Engineer: What is the target?

Analyst: A nucleotidyltransferase domain-containing protein from Candidatus Nanohalobium constans, possibly just one domain of it. The binder is an antibody Fv.

Engineer: The target sequence is: MSELPHRKAFEQFAEQAQKELGDSLDKLFLYGSVACDQQTEQSDVDILAVVEVTDQKEKLRDIAFEIGIQYGISFSPIVKTEKEYEEMKNTVYGREVRSTGELYV

The starting binder is: VH: EVQLLESGPELVRLGASVKVSCKASGYTFTDYSMYWVKQSHGKSLEWIGYIMPSSGYTSYNQKFKGKATLTVDKSSSTAFMHLNSLTSEDSAVYYCARFNSYSSGGFGLAYWGQGTSVTVSS VL: DIVMTQAAPSVPVTPGESVSISCRSSKSLLFQYGKYVLYWFLQRPGQSPQLLIYRASNRVSGVPDRFSGSGSGTAFTLRISKVEAEDVGVYYCMQLAGKPFTFGGGTKLDVK

Modelled complex:
Amino acid sequence: MSELPHRKAFEQFAEQAQKELGDSLDKLFLYGSVACDQQTEQSDVDILAVVEVTDQKEKLRDIAFEIGIQYGISFSPIVKTEKEYEEMKNTVYGREVRSTGELYV
Amino acid sequence: EVQLLESGPELVRLGASVKVSCKASGYTFTDYSMYWVKQSHGKSLEWIGYIMPSSGYTSYNQKFKGKATLTVDKSSSTAFMHLNSLTSEDSAVYYCARFNSYSSGGFGLAYWGQGTSVTVSS
Amino acid sequence: DIVMTQAAPSVPVTPGESVSISCRSSKSLLFQYGKYVLYWFLQRPGQSPQLLIYRASNRVSGVPDRFSGSGSGTAFTLRISKVEAEDVGVYYCMQLAGKPFTFGGGTKLDVK
């Protein structure tokens, strides 16, 4: 195998999320083992997305779910509003995402 | 419109090889996996595997490892399935199929080729 | 492997009547977010499979509303109300919850 599907699956998710949400998608991070190129076949695609409005959370989760199904892998999307992101960005979790993750948007 | 056009029927000898093509149009070829599915003589369907055209990554049903090899040609937007060491068990119709991952129009294997009949003769 | 079972290989039906086609899996098809990764296809004579229902209960755009899907866990049903002559063919369920992805054996709808 030249590489596992996880990173390319994330790229499809990011493209589709941008197409469907437009300006409502504020930030998109890939983090965890995939961002560090340490994924195995069983790894999740770990995502933190920041959206303007709460109504977009379910839409992003659906997109992540369907792209995961396409490749037989799991996504672990965490979706926050901008306010929620500001409140959590300096927690242990938030610092991990910002320091080890890749910002796509 | 998304279209998948498969190559024509194949009559091949026992022990030979065959390569089935699936030409895609109406979408960005490298954005979606291509699935391959076997249907033996009007019977149930079997998933063979998929290929990610962007990377060449493949995932196979263990039953078809060693039998089928999936490849793509990005420049012609064409997916290929190579079957080796053909036996009578390989006589079937073979489909390519693409996942619909946009929220509009529904999700799932919504786009199928017309099928390629492969007949293995002695 | 997740085994998909369609116990009835054929179901006779008269146009205008309703029919239900069953599909059972050897393991729960529950995936992330409470969704069941079960799909229904119709293969009309001489044609490629046509996707009818995705994620157990969602009708693909353009599929008539006489088709509906239901079920959870390991037991799923495709219901066709007021069957029409064009509904003849073989109905397959498919799971995408675990590799290898697998299909049921098919149920032929025999419209008289």

Where is the site?

Analyst: Mostly on two target helices, one carrying K8, Q12 and Q16, the other running from D62 to Y71, plus neighboring loops and a strand. Numbering is sequential along each chain. Structures are predicted, and every outcome comes from comparing computed interfaces, with nothing measured.

Engineer: The first round is heavy-chain F99->Y, in CDR-H3. The phenylalanine rests against target I69 and Q70.

Analyst: By the model, this is more likely to bind, and it becomes the current lead. Tyrosine stays against Q70 and adds a hydrogen bond to target E66. Its hydroxyl probably suits this polar spot, though nearby hydrogen bonds also rearrange.

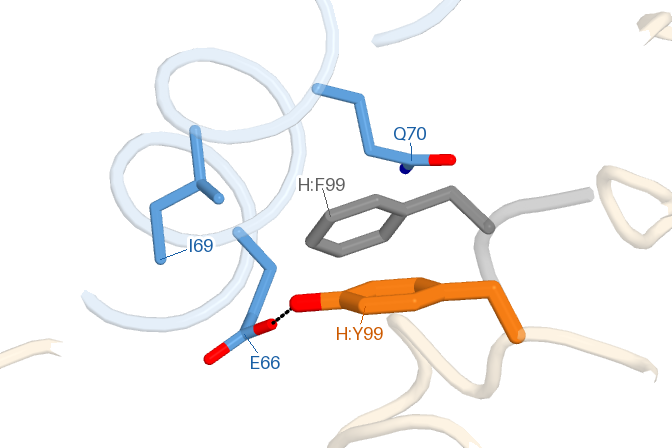
Heavy-chain F99->Y by target E66, I69 and Q70, with the old side chain gray, the new one orange and target residues blue. Dashes in these pictures mark polar contacts in a single prediction; the text goes by what most predictions agree on, which may be fewer bonds.

Engineer: What about heavy-chain S54->D? That CDR-H2 serine has no consistent target contact.

Analyst: Predicted binding becomes far less likely, so the lead stands. The model cannot place the binder reliably. Repulsion from nearby target E15 is one possibility.

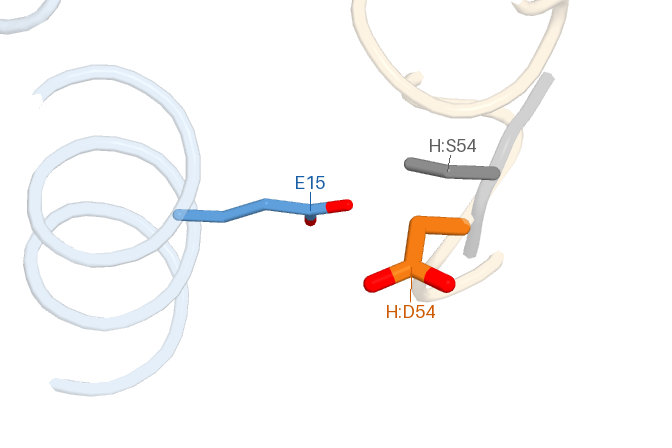
Heavy-chain S54->D near target E15.

Engineer: Next, light-chain R55->S with light-chain K99->I. The arginine forms salt bridges with target D62 and E66 and leans on F65; the lysine hydrogen-bonds to target Q70's backbone.

Analyst: The model makes this pair far less likely to bind, and it is dropped. No dependable complex emerges. Losing the charge partner of two acids is a plausible cause, but neither swap is isolated.

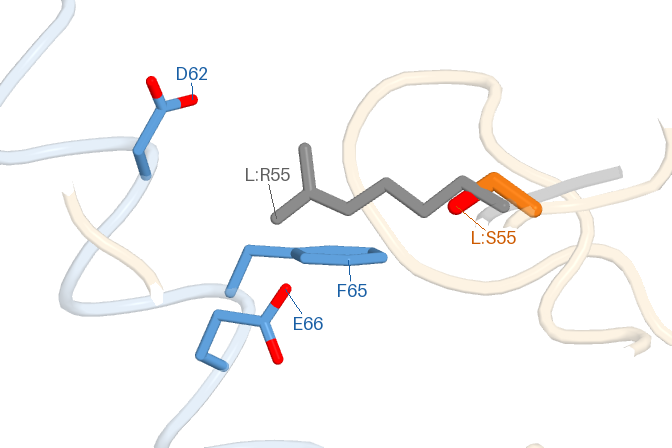
Light-chain R55->S beside target D62, F65 and E66.

Engineer: And heavy-chain D31->G with light-chain F101->S? The aspartate makes a salt bridge with target K19, close to the like-charged E15. The phenylalanine grazes target I69 and Q70.

Analyst: Less likely to bind, by the model, so the lead is unchanged. Glycine only brushes target Q12, and serine finds no lasting contact. The missing salt bridge may matter, though either swap could contribute.

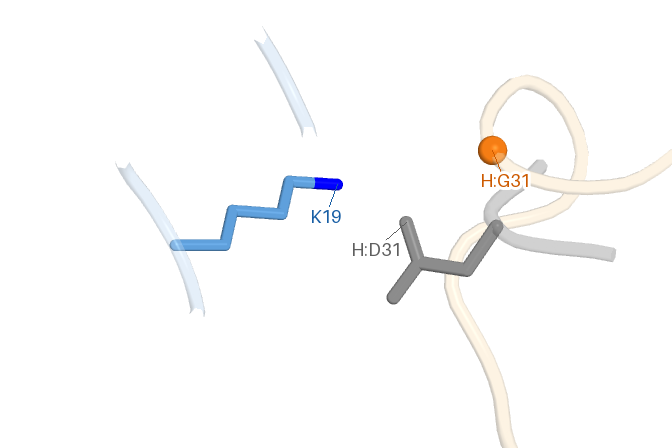
Heavy-chain D31->G near target K19.

Engineer: Now heavy-chain Y35->W and Y50->D. Y35 skims target Q70, while Y50 lies against it and hydrogen-bonds to its backbone.

Analyst: The modelled chance of binding rises, and both swaps enter the current lead. Neither new residue holds a target contact, but light-chain V37 now meets target F65, and light-chain F101 settles against target I69. The benefit may be indirect; the contacts don't clearly explain it or single out either swap.

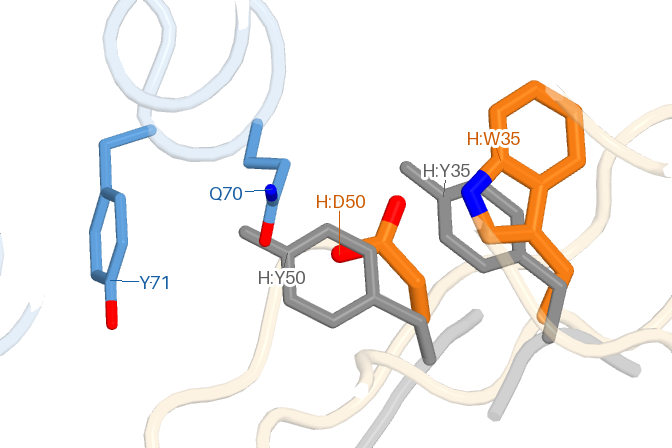
Heavy-chain Y35->W and Y50->D near target Q70 and Y71.

Engineer: How about heavy-chain Y99->K with F107->Y? Y99 hydrogen-bonds to target E66 and touches Q70; F107 sits against target D62 and E66.

Analyst: That version is far less likely to bind, by the model, and is set aside. Its placement is too uncertain to read contacts. Lysine might seem a match for E66, but it gives up a ring that may support the fit. The added hydroxyl at 107 could also be responsible.

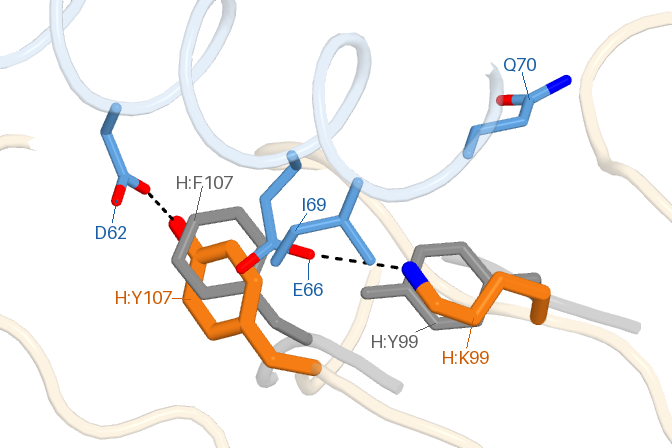
Heavy-chain Y99->K and F107->Y by target D62, E66, I69 and Q70.

Engineer: Take heavy-chain Y57->L and S101->E. The tyrosine covers target P5, K8 and Y71, and the serine hydrogen-bonds to target Q16 and Q70.

Analyst: The predicted likelihood of binding falls sharply, and the lead stays. There is no trustworthy binding geometry. Leucine lacks the broad ring, and glutamate would bring a longer, negative side chain near target E66. Either could hurt.

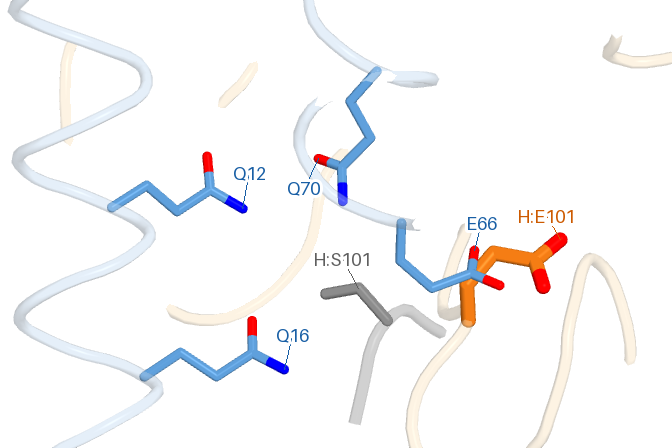
Heavy-chain S101->E overlaid on the lead's pose, with target Q12, Q16, E66 and Q70.

Engineer: What does light-chain F31->M do? This CDR-L1 ring lies on target F65 and I69.

Analyst: It is about as likely to bind, by the model, and isn't adopted. Methionine keeps the F65 contact without I69, suggesting that a flexible hydrophobic side chain can stand in for the ring.

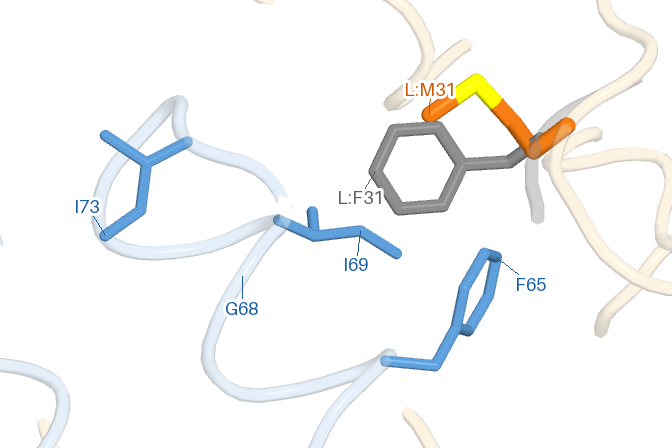
Light-chain F31->M beside target F65 and I69.

Engineer: Then heavy-chain Y102->T, where the tyrosine spans target Q16 and E20?

Analyst: The model finds binding less likely, so tyrosine stays. Threonine touches only E20, and neighboring heavy-chain S103 loses a backbone hydrogen bond to that residue. The shorter side chain probably covers too little of the helix.

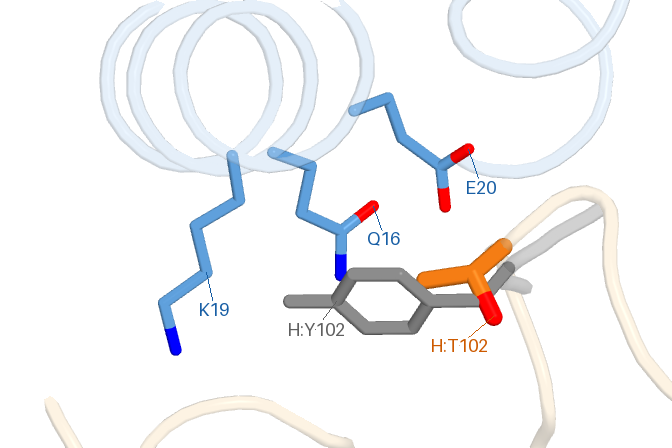
Heavy-chain Y102->T beside target Q16, K19 and E20.

Engineer: Light-chain Y33->D replaces a ring resting on target F65 and P77. How does it fare?

Analyst: It is far less likely to bind in the prediction, and is discarded. The model settles on no clear arrangement. A charged carboxylate is presumably a poor partner for that nonpolar patch.

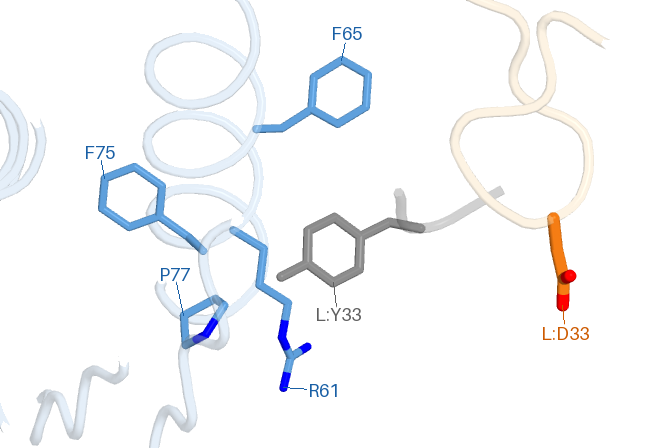
Light-chain Y33->D overlaid on the lead's pose, with target R61, F65, F75 and P77.

Engineer: Consider heavy-chain Y57->D alone, again at the ring covering target P5, K8 and Y71.

Analyst: Binding is less likely, by the model, and Y57 remains. Aspartate hardly reaches K8 and Y71 and forms no salt bridge. Broad coverage seems more useful here than a charge opposite to K8.

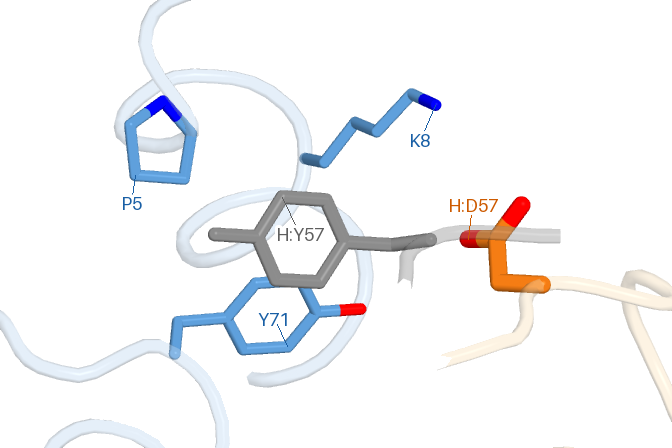
Heavy-chain Y57->D by target P5, K8 and Y71.

Engineer: And heavy-chain D31->S, at the aspartate paired with target K19 near E15?

Analyst: The model rates it less likely to bind, so the lead keeps D31. Serine hydrogen-bonds to K19 but cannot make a salt bridge. Together with the glycine result, this suggests the attraction outweighs any repulsion from E15.

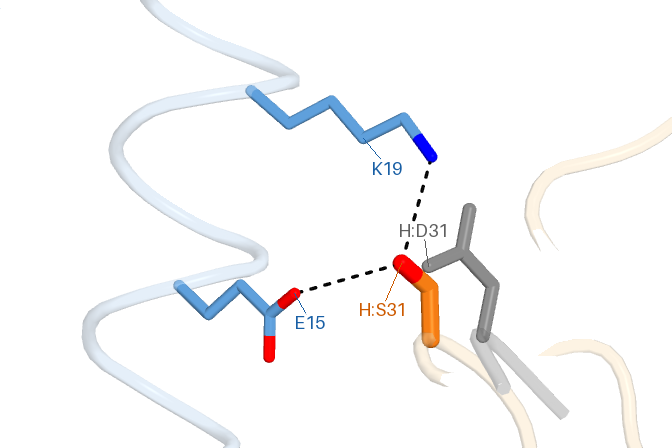
Heavy-chain D31->S near target E15 and K19.

Engineer: What of heavy-chain Y99->R by itself? The tyrosine still contacts target E66 and Q70.

Analyst: Far less likely to bind, says the model, and the lead holds. No reliable complex is predicted. Both positive replacements tried here accompany large losses, so the position appears to prefer an aromatic ring.

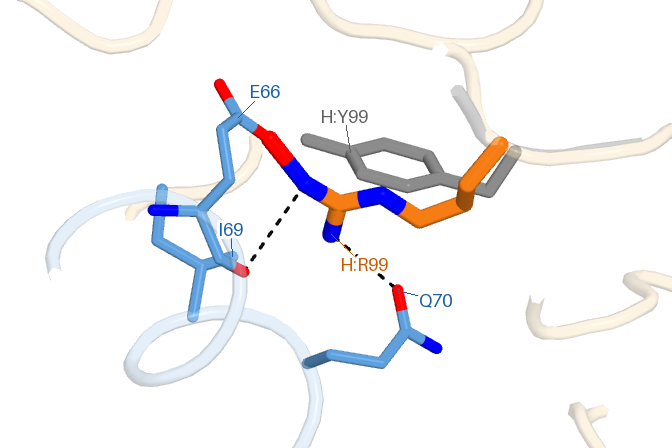
Heavy-chain Y99->R by target E66, I69 and Q70.

Engineer: Heavy-chain N100->I changes a residue that only grazes target E66. What happens?

Analyst: The computed chance of binding drops steeply, so N100 is kept. Isoleucine makes no persistent contact, and heavy-chain S101 and Y102 both lose their hold on target Q16. The asparagine may help shape CDR-H3 for its neighbors.

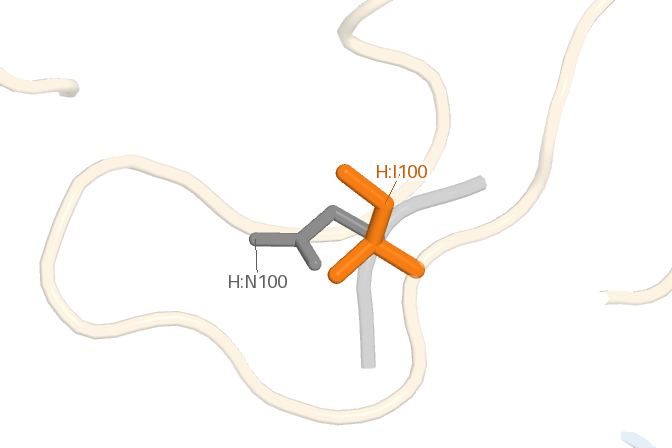
Heavy-chain N100->I, with no target residue close enough to draw.

Engineer: Now heavy-chain Y102->K with light-chain F31->P. Those rings touch target Q16 and E20, and target F65 and I69, respectively.

Analyst: By the model, the pair is far less likely to bind, and neither swap is kept. Both new residues lack stable contacts, the binder shifts, and heavy-chain D31 loses its salt bridge to target K19. Two supports may be gone at once, and proline could distort CDR-L1, but their shares are unknown.

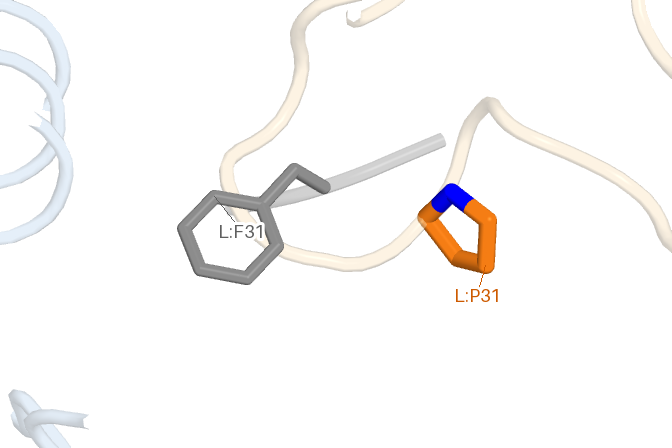
Light-chain F31->P, with the earlier binder overlaid on this variant's pose and no target residue close enough to draw.

Engineer: How about heavy-chain S101->T with light-chain F101->R? The serine hydrogen-bonds to target Q16 and Q70; the phenylalanine rests on target I69.

Analyst: This combination is more likely to bind, by the model, and becomes the current lead. Threonine keeps the Q16 bonds and nestles against target E66 and I67, while arginine hydrogen-bonds to the backbone of target I69 and Q70. The extra methyl may fill space, and arginine may suit exposed carbonyls at the helix end. Neither can be credited alone.

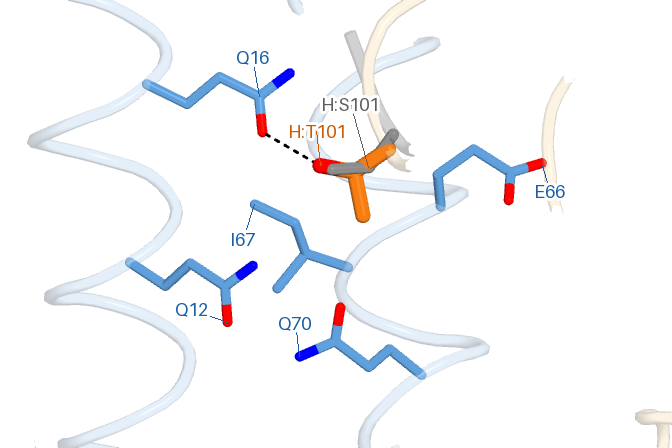
Heavy-chain S101->T among target Q12, Q16, E66, I67 and Q70.

Engineer: Which design is best overall?

Analyst: That one, carrying heavy-chain Y35->W, Y50->D, F99->Y and S101->T, plus light-chain F101->R. It has a confidently predicted interface and is far more likely to bind than the start, by the model.

Its sequence is: VH: EVQLLESGPELVRLGASVKVSCKASGYTFTDYSMWWVKQSHGKSLEWIGDIMPSSGYTSYNQKFKGKATLTVDKSSSTAFMHLNSLTSEDSAVYYCARYNTYSSGGFGLAYWGQGTSVTVSS VL: DIVMTQAAPSVPVTPGESVSISCRSSKSLLFQYGKYVLYWFLQRPGQSPQLLIYRASNRVSGVPDRFSGSGSGTAFTLRISKVEAEDVGVYYCMQLAGKPRTFGGGTKLDVK

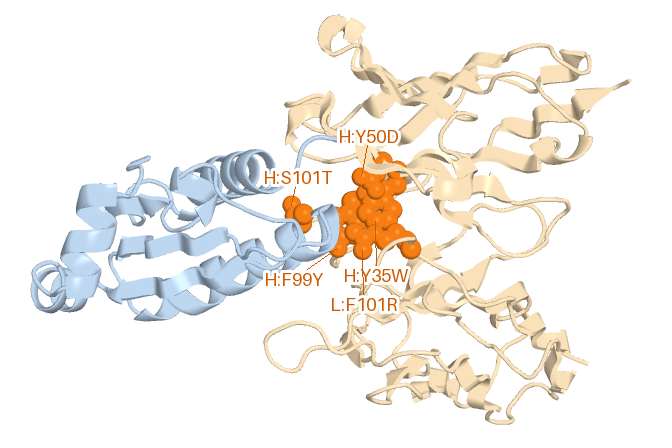
The whole final complex, with the target pale blue, the binder pale orange and side chains that differ from the start as orange spheres.

Engineer: So what does this target want from a binder?

Analyst: The predictions favor nonpolar cover for target F65 and I69, from light-chain Y33 and phenylalanine or methionine at light-chain 31. They favor heavy-chain tyrosines at 57, 99 and 102, facing target P5, E66 and Q16 respectively, and heavy-chain aspartate at 31 for target K19. With evidence only from paired swaps, they also favor light-chain R55 against target D62 and E66, a small hydroxyl side chain at heavy-chain 101, and light-chain R101 for the helix's backbone.

They disfavor trading the tyrosine rings for short or charged side chains, even where opposite charges look inviting. Aspartate at heavy-chain 54 and isoleucine at heavy-chain 100 also fare badly in the model, although the original residues there make little or no target contact.